User: The target is a thiamine-binding protein domain-containing protein.
Target sequence: MLTAEVIFIPIGTQSTTLSKYIKAAIESMNDSEVRVYPRAMATEIEADDLETLFSAIKKGQEAIMNMGVKRVVLSLKVDIRTDKDAFLEKKIESIGFQ
Starting minibinder: GKEVKAKVKIDESDKDILTVDFEFDFGDGEVEVTINAPDTDEQKAKAEKNAATIVASLAQLFDYGLSNVKATKEKGDDSLTITYTFDINQ

Structure prediction before any mutation:
Amino acid sequence: MLTAEVIFIPIGTQSTTLSKYIKAAIESMNDSEVRVYPRAMATEIEADDLETLFSAIKKGQEAIMNMGVKRVVLSLKVDIRTDKDAFLEKKIESIGFQ
Amino acid sequence: GKEVKAKVKIDESDKDILTVDFEFDFGDGEVEVTINAPDTDEQKAKAEKNAATIVASLAQLFDYGLSNVKATKEKGDDSLTITYTFDINQ
């Protein structure tokens, strides 16, 4: 399991419209296999792995671009807090999975 | 296709925390990603092995595919920097 903080920064839009783009991104990410927690400075996401996280972020990115935004800066900070995924992969590699 | 550079820095200067930074700009998008993980030989090996795949996955957030990928590696005292040069397409 990992946690992440994501910031979508739409470029070339008025500052008064920023919240509608971010709201659309959050709503789209809530339709995925992650848990989404809107915060004051960023959106917090809990995901099982990096692939699941990126799938959710892609939905958010698409929601913003589909509203006509031409450029987005994506800032993402990921914290991998457990060795469980590494131990599972290490166990699988050590056994020589067939 | 448009040529893009991506910088990946694998930083193990903190003995407890491996920090992997990804930074690149496509023109219609900019990506800054920091991944923190336990600083172990296994996580360091995964970061280096999977760096190109992660770069490709990040580009795909903007619906870009990568081609003609070239990599240059530069070792520092407690870090490894990989610079990827690639063409983007949709």

Reply: All structures and binding effects here come from computation, not measurement.

User: In the first trial, would D39K/L61V in the binder be a gain or a loss for binding?

Reply: A predicted gain. In the binder's first helix, the smaller V61 gives up leucine's contact with target F54, stays against I57 and K58, and adds a backbone hydrogen bond to Q61. Loop position 39 has no stable contact before or after, and neither mutation can be credited alone. This becomes the template, the running best on which trials build.

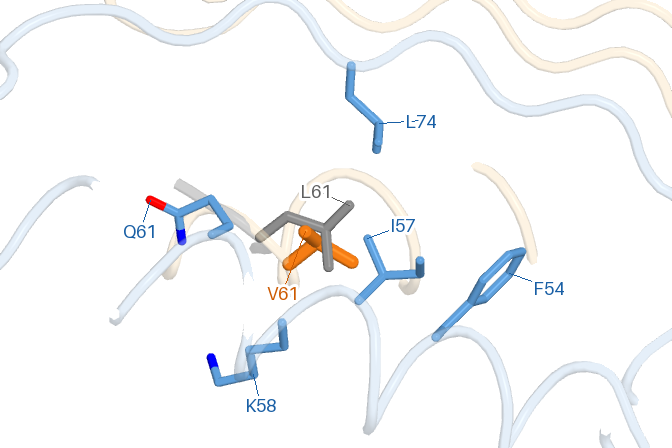
L61V beside target F54, I57, K58, Q61 and L74, with the old side chain gray, the new one orange and target residues blue. Here and below, any dashes link polar atoms that lie close in one sampled model; the text goes by what most predictions agree on, which may be fewer bonds.

User: Any binding benefit from E42K/L66F?

Reply: No predicted benefit, no harm. Binder position 42, in the first helix, engages nothing steadily with either charge. Position 66, in the fourth strand, goes from grazing target G96 to grazing I95. Both seem too peripheral to matter much, and the template stays.

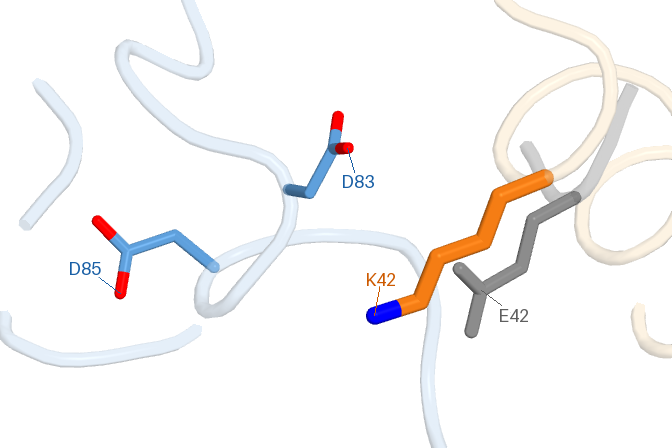
E42K with target D83 and D85.

User: Does D28Y/E30S compromise recognition of the target?

Reply: Yes, predicted recognition is severely compromised. In the template, binder loop residue D28 pairs its backbone with target V72. Binder E30, in the third strand, pairs with V72 and L74, rests on V73 and forms a salt bridge with R71. Serine cannot supply that charge, a plausible cause, but the variant cannot be placed reliably, so its contacts are unknown.

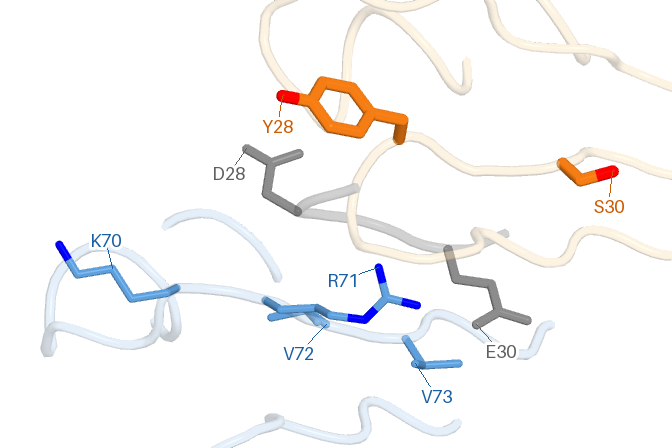
D28Y/E30S overlaid on the template's pose, with target K70, R71, V72 and V73.

User: Evaluate the effect of K46N/I54L on affinity.

Reply: Predicted affinity decreases. Binder K46 and I54, in the first helix, both lie against target F87. N46 has no lasting contact, and L54 keeps only target F54. Binder L18, V20 and A47 also lose F87, suggesting that a nonpolar cradle around this ring comes apart.

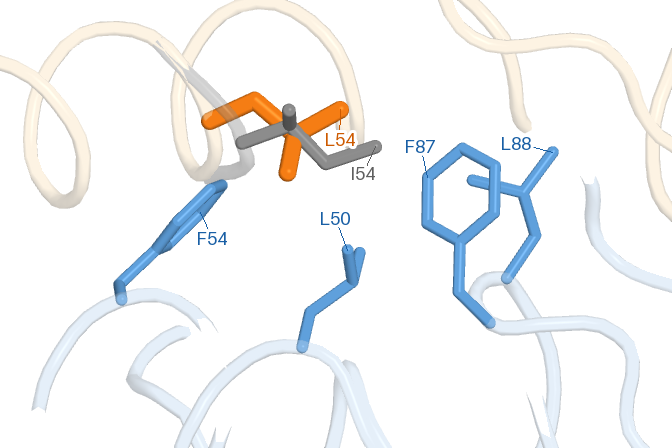
I54L with target L50, F54, F87 and L88.

User: If D25S/A37D goes into the binder, is the complex more or less stable?

Reply: Much less stable, as modelled. Binder D25, in the second strand, forms a salt bridge with target R71, while A37, in the third, sits against I80. The variant has no trustworthy pose. Removing a charge pair and putting a carboxylate beside a hydrophobic residue could each be costly.

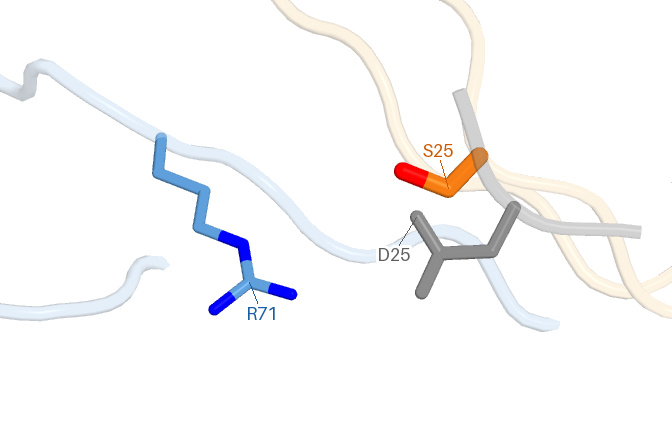
D25S with target R71.

User: Assume Q43A/V61L is introduced. Is binding predicted to drop?

Reply: No, it's predicted to stay level. In the binder's first helix, Q43 contacts target A86, whereas A43 only brushes F87. Binder L61 regains target F54 and keeps K58, but loses I57 and the bond to Q61. These exchanges may cancel, and the template keeps V61.

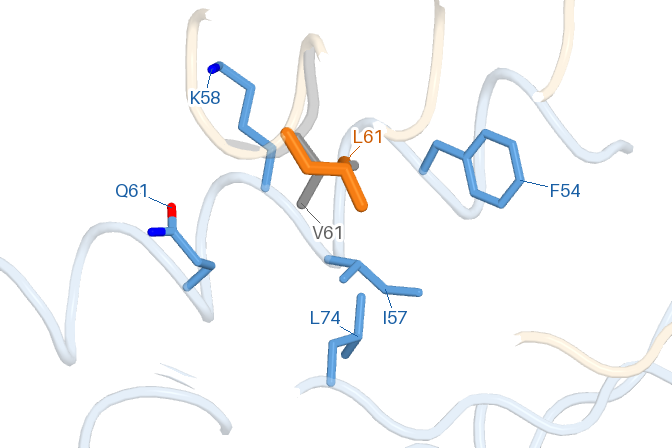
V61L with target F54, I57, K58, Q61 and L74.

User: Would D25E/A52L be a gain or a loss?

Reply: Neither one, by prediction. Binder E25 preserves the salt bridge to target R71, so a longer acid seems acceptable here. In the first helix, L52 loses alanine's contact with target F97, while binder F26 gains a backbone hydrogen bond to R71. Neither mutation is kept.

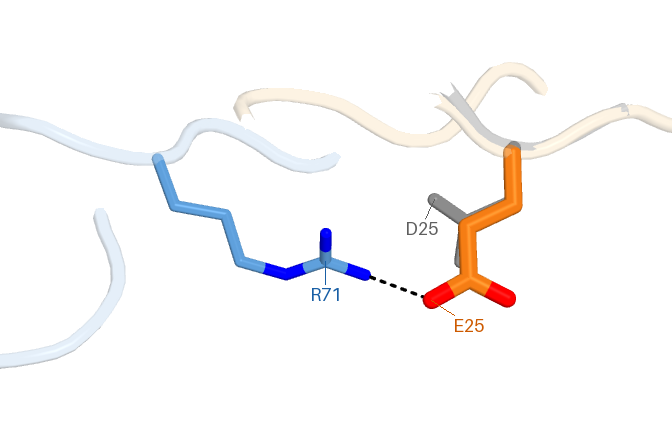
D25E with target R71.

User: Any binding benefit from E32I/V61H?

Reply: None. It's a large predicted liability. Binder strand position 32 keeps its backbone pairing with target L74 and L76, and H61, like valine, contacts I57 and K58 and hydrogen-bonds to Q61. Yet the binder shifts: its D28 loses target V72, and its L18 and V20 lose F87. A polar ring may fit poorly at 61, though its effect is not isolated.

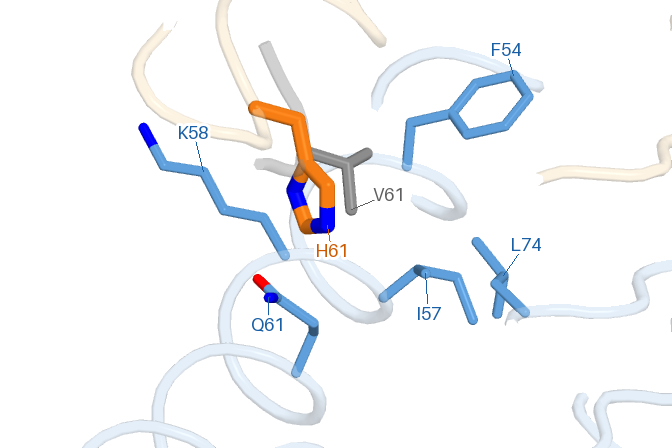
V61H with target F54, I57, K58, Q61 and L74.

User: Does G29Q/V61L compromise recognition?

Reply: Yes, recognition is predicted to suffer. Binder G29, in the third strand, only skims target R71 and V72, whereas Q29 hydrogen-bonds to the V72 backbone. Binder L61 trades the bond to target Q61 for contact with F54. The cost may lie elsewhere, since binder D25 loses its salt bridge to R71, and L18 and V20 come off target F87.

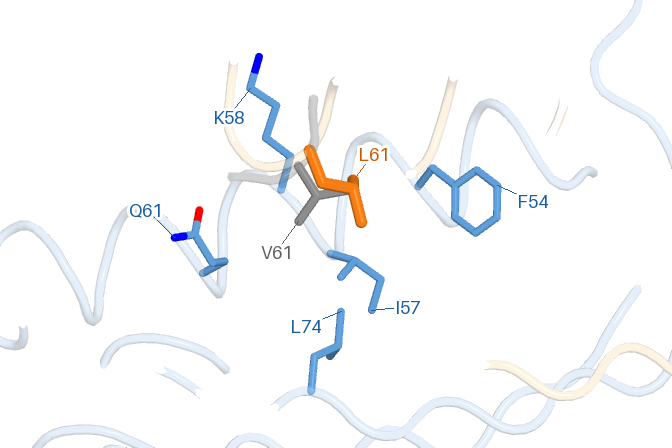
V61L among target F54, I57, K58, Q61 and L74.

User: Evaluate the effect of E32H/N36M on affinity.

Reply: Computed affinity increases. Both positions lie in the binder's third strand and keep their backbone pairing, 32 with target L74 and L76, and 36 with V78 and I80. Methionine gives up asparagine's hydrogen bond to target D79, and binder A37 loses I80, so the contacts don't explain the gain. Both mutations join the template.

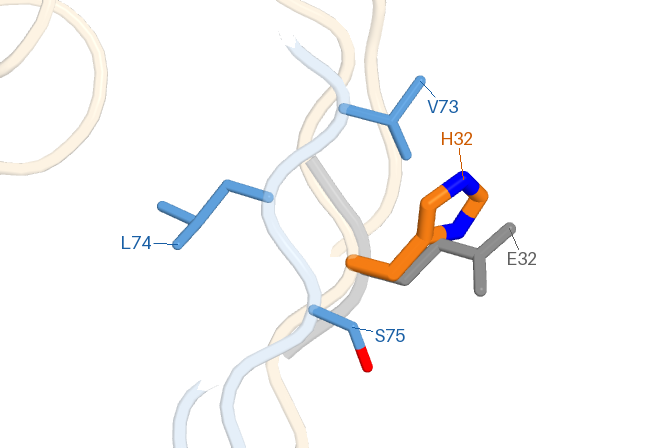
E32H with target V73, L74 and S75.

User: With K49R/L58P, is the complex more or less stable?

Reply: Less stable, in the prediction. Both sit in the binder's first helix, where position 49 has no persistent contact either way. Binder L58 leans on target F54, and P58 does not. The pose moves, with binder I54 also leaving F54 and V61 leaving target K58. Proline lacks the backbone NH used in helical hydrogen bonding, so it probably distorts this helix.

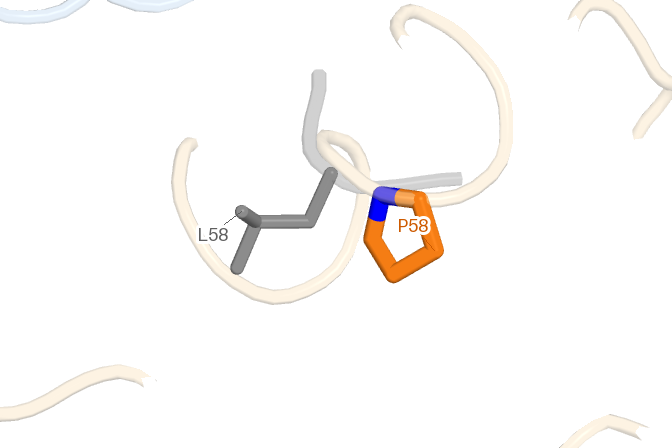
L58P, with the earlier binder overlaid on the new pose.

User: Assume D28S/M36F is introduced. Is binding predicted to drop?

Reply: No, it's predicted to hold level. Binder loop position 28 still pairs with target V72, and strand position 36 with V78 and I80. These bonds run between backbones, which may explain why such different side chains are tolerated. The template is unchanged.

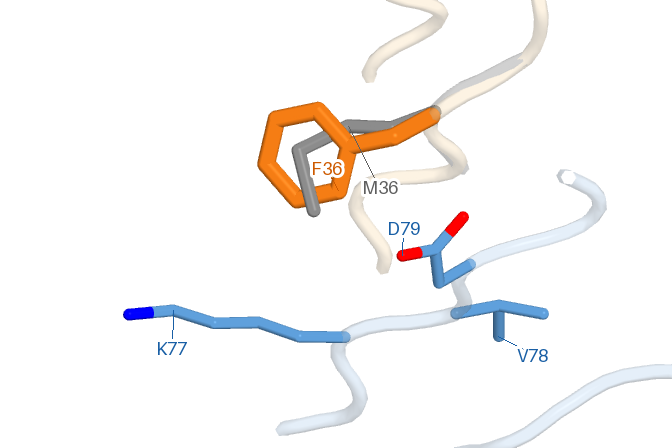
M36F with target K77, V78 and D79.

User: Would D28P/V61L be a gain or a loss?

Reply: A predicted gain. Binder P28 keeps the backbone bond to target V72. Binder L61 adds F54 to its contacts with I57 and K58 but drops the bond to Q61, and binder F62 loses target M65. Since V61L brings no gain in its earlier pairings, proline may help by stiffening the loop, although no trial separates the two. Both enter the template.

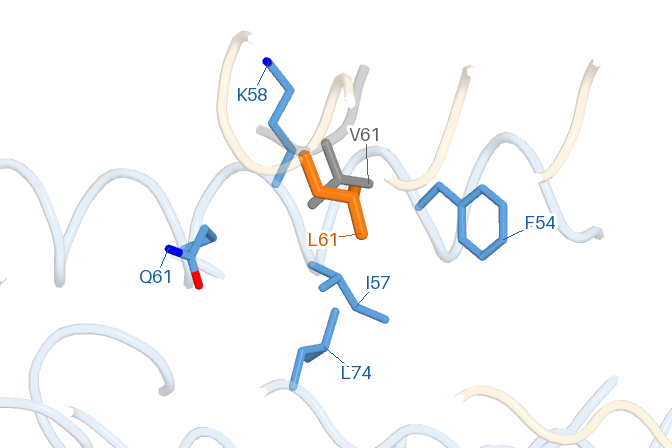
V61L beside target F54, I57, K58, Q61 and L74.

User: Any binding benefit from D25A/L61V?

Reply: None. It's expected to be a major liability. Binder A25 cannot form aspartate's salt bridge and hardly reaches target R71. Binder V61 again exchanges F54 for a backbone bond to Q61, while F62 loses target L74. Valine at 61 serves well in earlier templates, so the missing charge is the likelier cause.

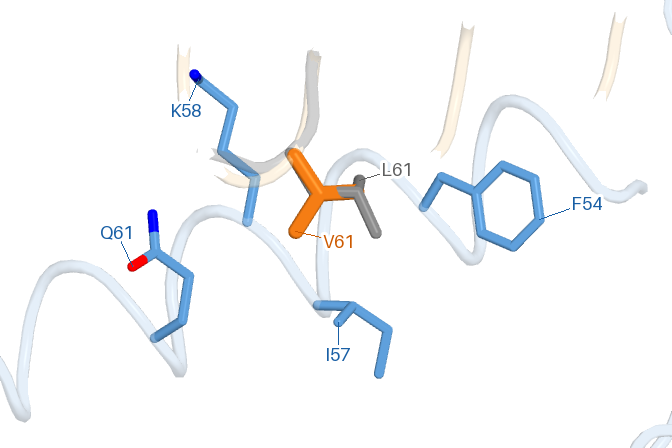
L61V with target F54, I57, K58 and Q61, the earlier binder overlaid on the new pose.

User: Does A37S/L61Y compromise recognition?

Reply: Yes, modelled recognition falls sharply. Binder A37 rests against target I80 in the current template, but S37 only grazes it. Binder Y61 keeps target F54 and K58 and loses I57. The pose shifts, separating binder G27 from R71, I35 from L50 and S57 from F54. Tyrosine may be too bulky here, and polar serine may suit I80 poorly.

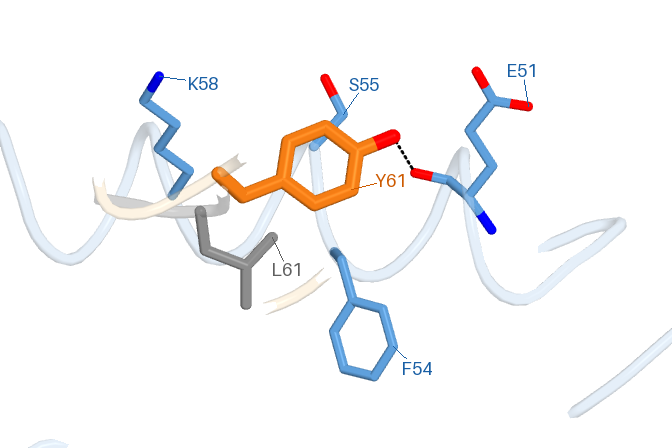
L61Y with target E51, F54, S55 and K58, the earlier binder overlaid on the new pose.

User: Evaluate the effect of D25E/F62Y on affinity.

Reply: Predicted affinity decreases greatly. This time binder E25 loses the salt bridge to target R71. In the first helix, F62 nestles against target Q61 and L74, whereas Y62 merely brushes Q61 and V72. Binder G27 loses its backbone bond to R71, as do P28 and E30 to V72. Because D25E is tolerated earlier, the added hydroxyl is a suspect, though the template also differs.

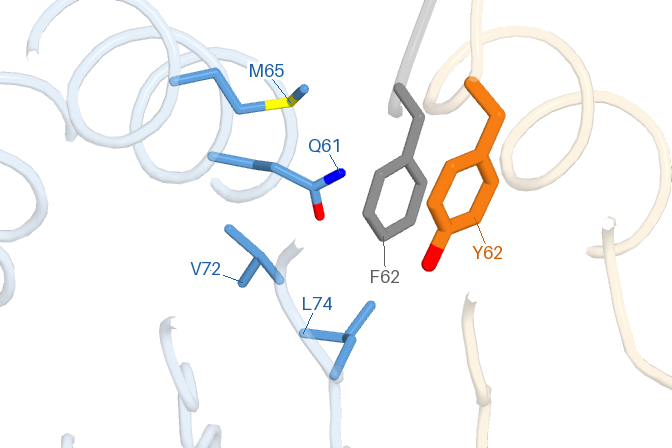
F62Y with target Q61, M65, V72 and L74.

User: If P28A/V31I goes in, is the complex more or less stable?

Reply: About equally stable, as computed. Binder A28 retains the loop's backbone bond to target V72, suggesting that proline's rigidity is not essential. In the third strand, I31 touches target L74 as lightly as valine does. The template stays.

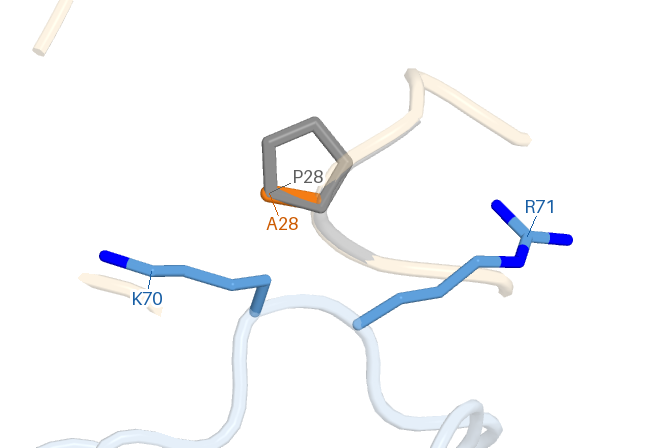
P28A with target K70 and R71, the earlier binder overlaid on the new pose.

User: Assume I35W/Q43K is introduced. Is binding predicted to drop?

Reply: Yes, it's predicted to drop steeply. In the third strand, W35 keeps isoleucine's contacts with target L50, V78 and I80 and adds F54, while binder I54 loses F54. Helix position 43 goes from skimming target I80 to lying against E89. Despite the new contacts, tryptophan may crowd the binder's helix off the hydrophobic patch, though K43 could contribute to the loss.

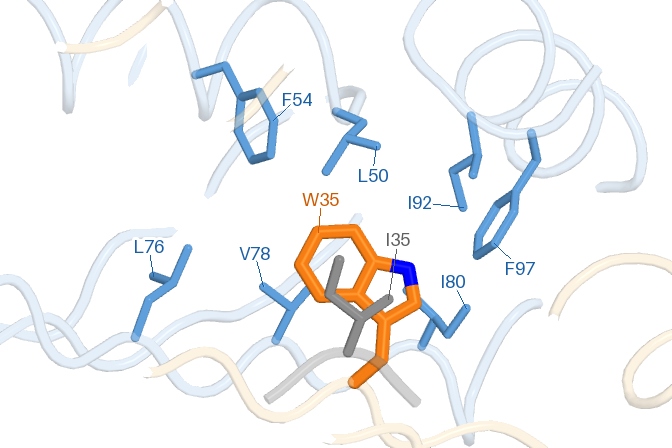
I35W with target L50, F54, L76, V78, I80, I92 and F97.

User: Which design is best overall?

Reply: The template from the D28P/V61L trial, which is predicted to bind far better than the start, with a confidently modelled interface. It carries D28P/E32H/N36M/D39K, and position 61 is back to leucine.

Its sequence: GKEVKAKVKIDESDKDILTVDFEFDFGPGEVHVTIMAPKTDEQKAKAEKNAATIVASLAQLFDYGLSNVKATKEKGDDSLTITYTFDINQ

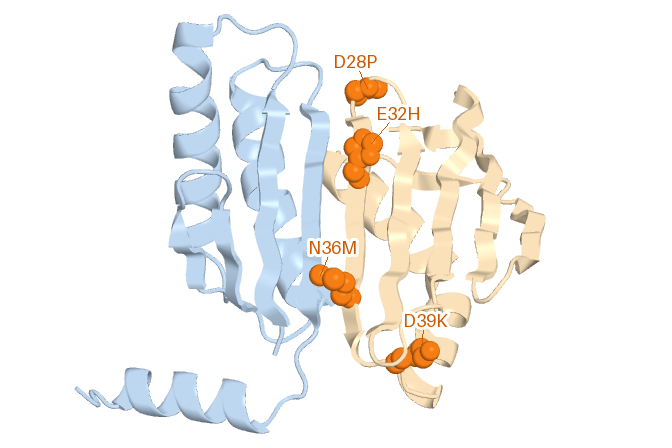
The whole final complex, with the target pale blue, the binder pale orange and side chains that differ from the start as orange spheres.

User: What does this target want from a binder?

Reply: The predictions favor a binder that pairs its backbone along target V72 to I80, through positions 28, 30, 32, 34 and 36. Side chains there have some freedom: proline or alanine serves at 28, methionine or phenylalanine at 36, and histidine at 32 accompanies a gain. At one end, the binder's acidic D25 and E30 hold target R71, and its D63 makes another salt bridge with target K58.

They also favor moderately sized hydrophobic side chains alongside this pairing. Binder V33 meets target L76, I35 meets L50, V78 and I80, and the small A37 meets I80. From the binder's helix, I54, S57 and L58 cover target F54, leucine or valine at 61 sits against I57 and K58, and F62 meets Q61 and L74.

Because the mutations come in pairs, the cautions are inferences. The predictions disfavor removing the acids at 25 and 30, putting proline in the helix at 58, making 37 polar or charged, and introducing tryptophan at 35, histidine or tyrosine at 61, or tyrosine at 62.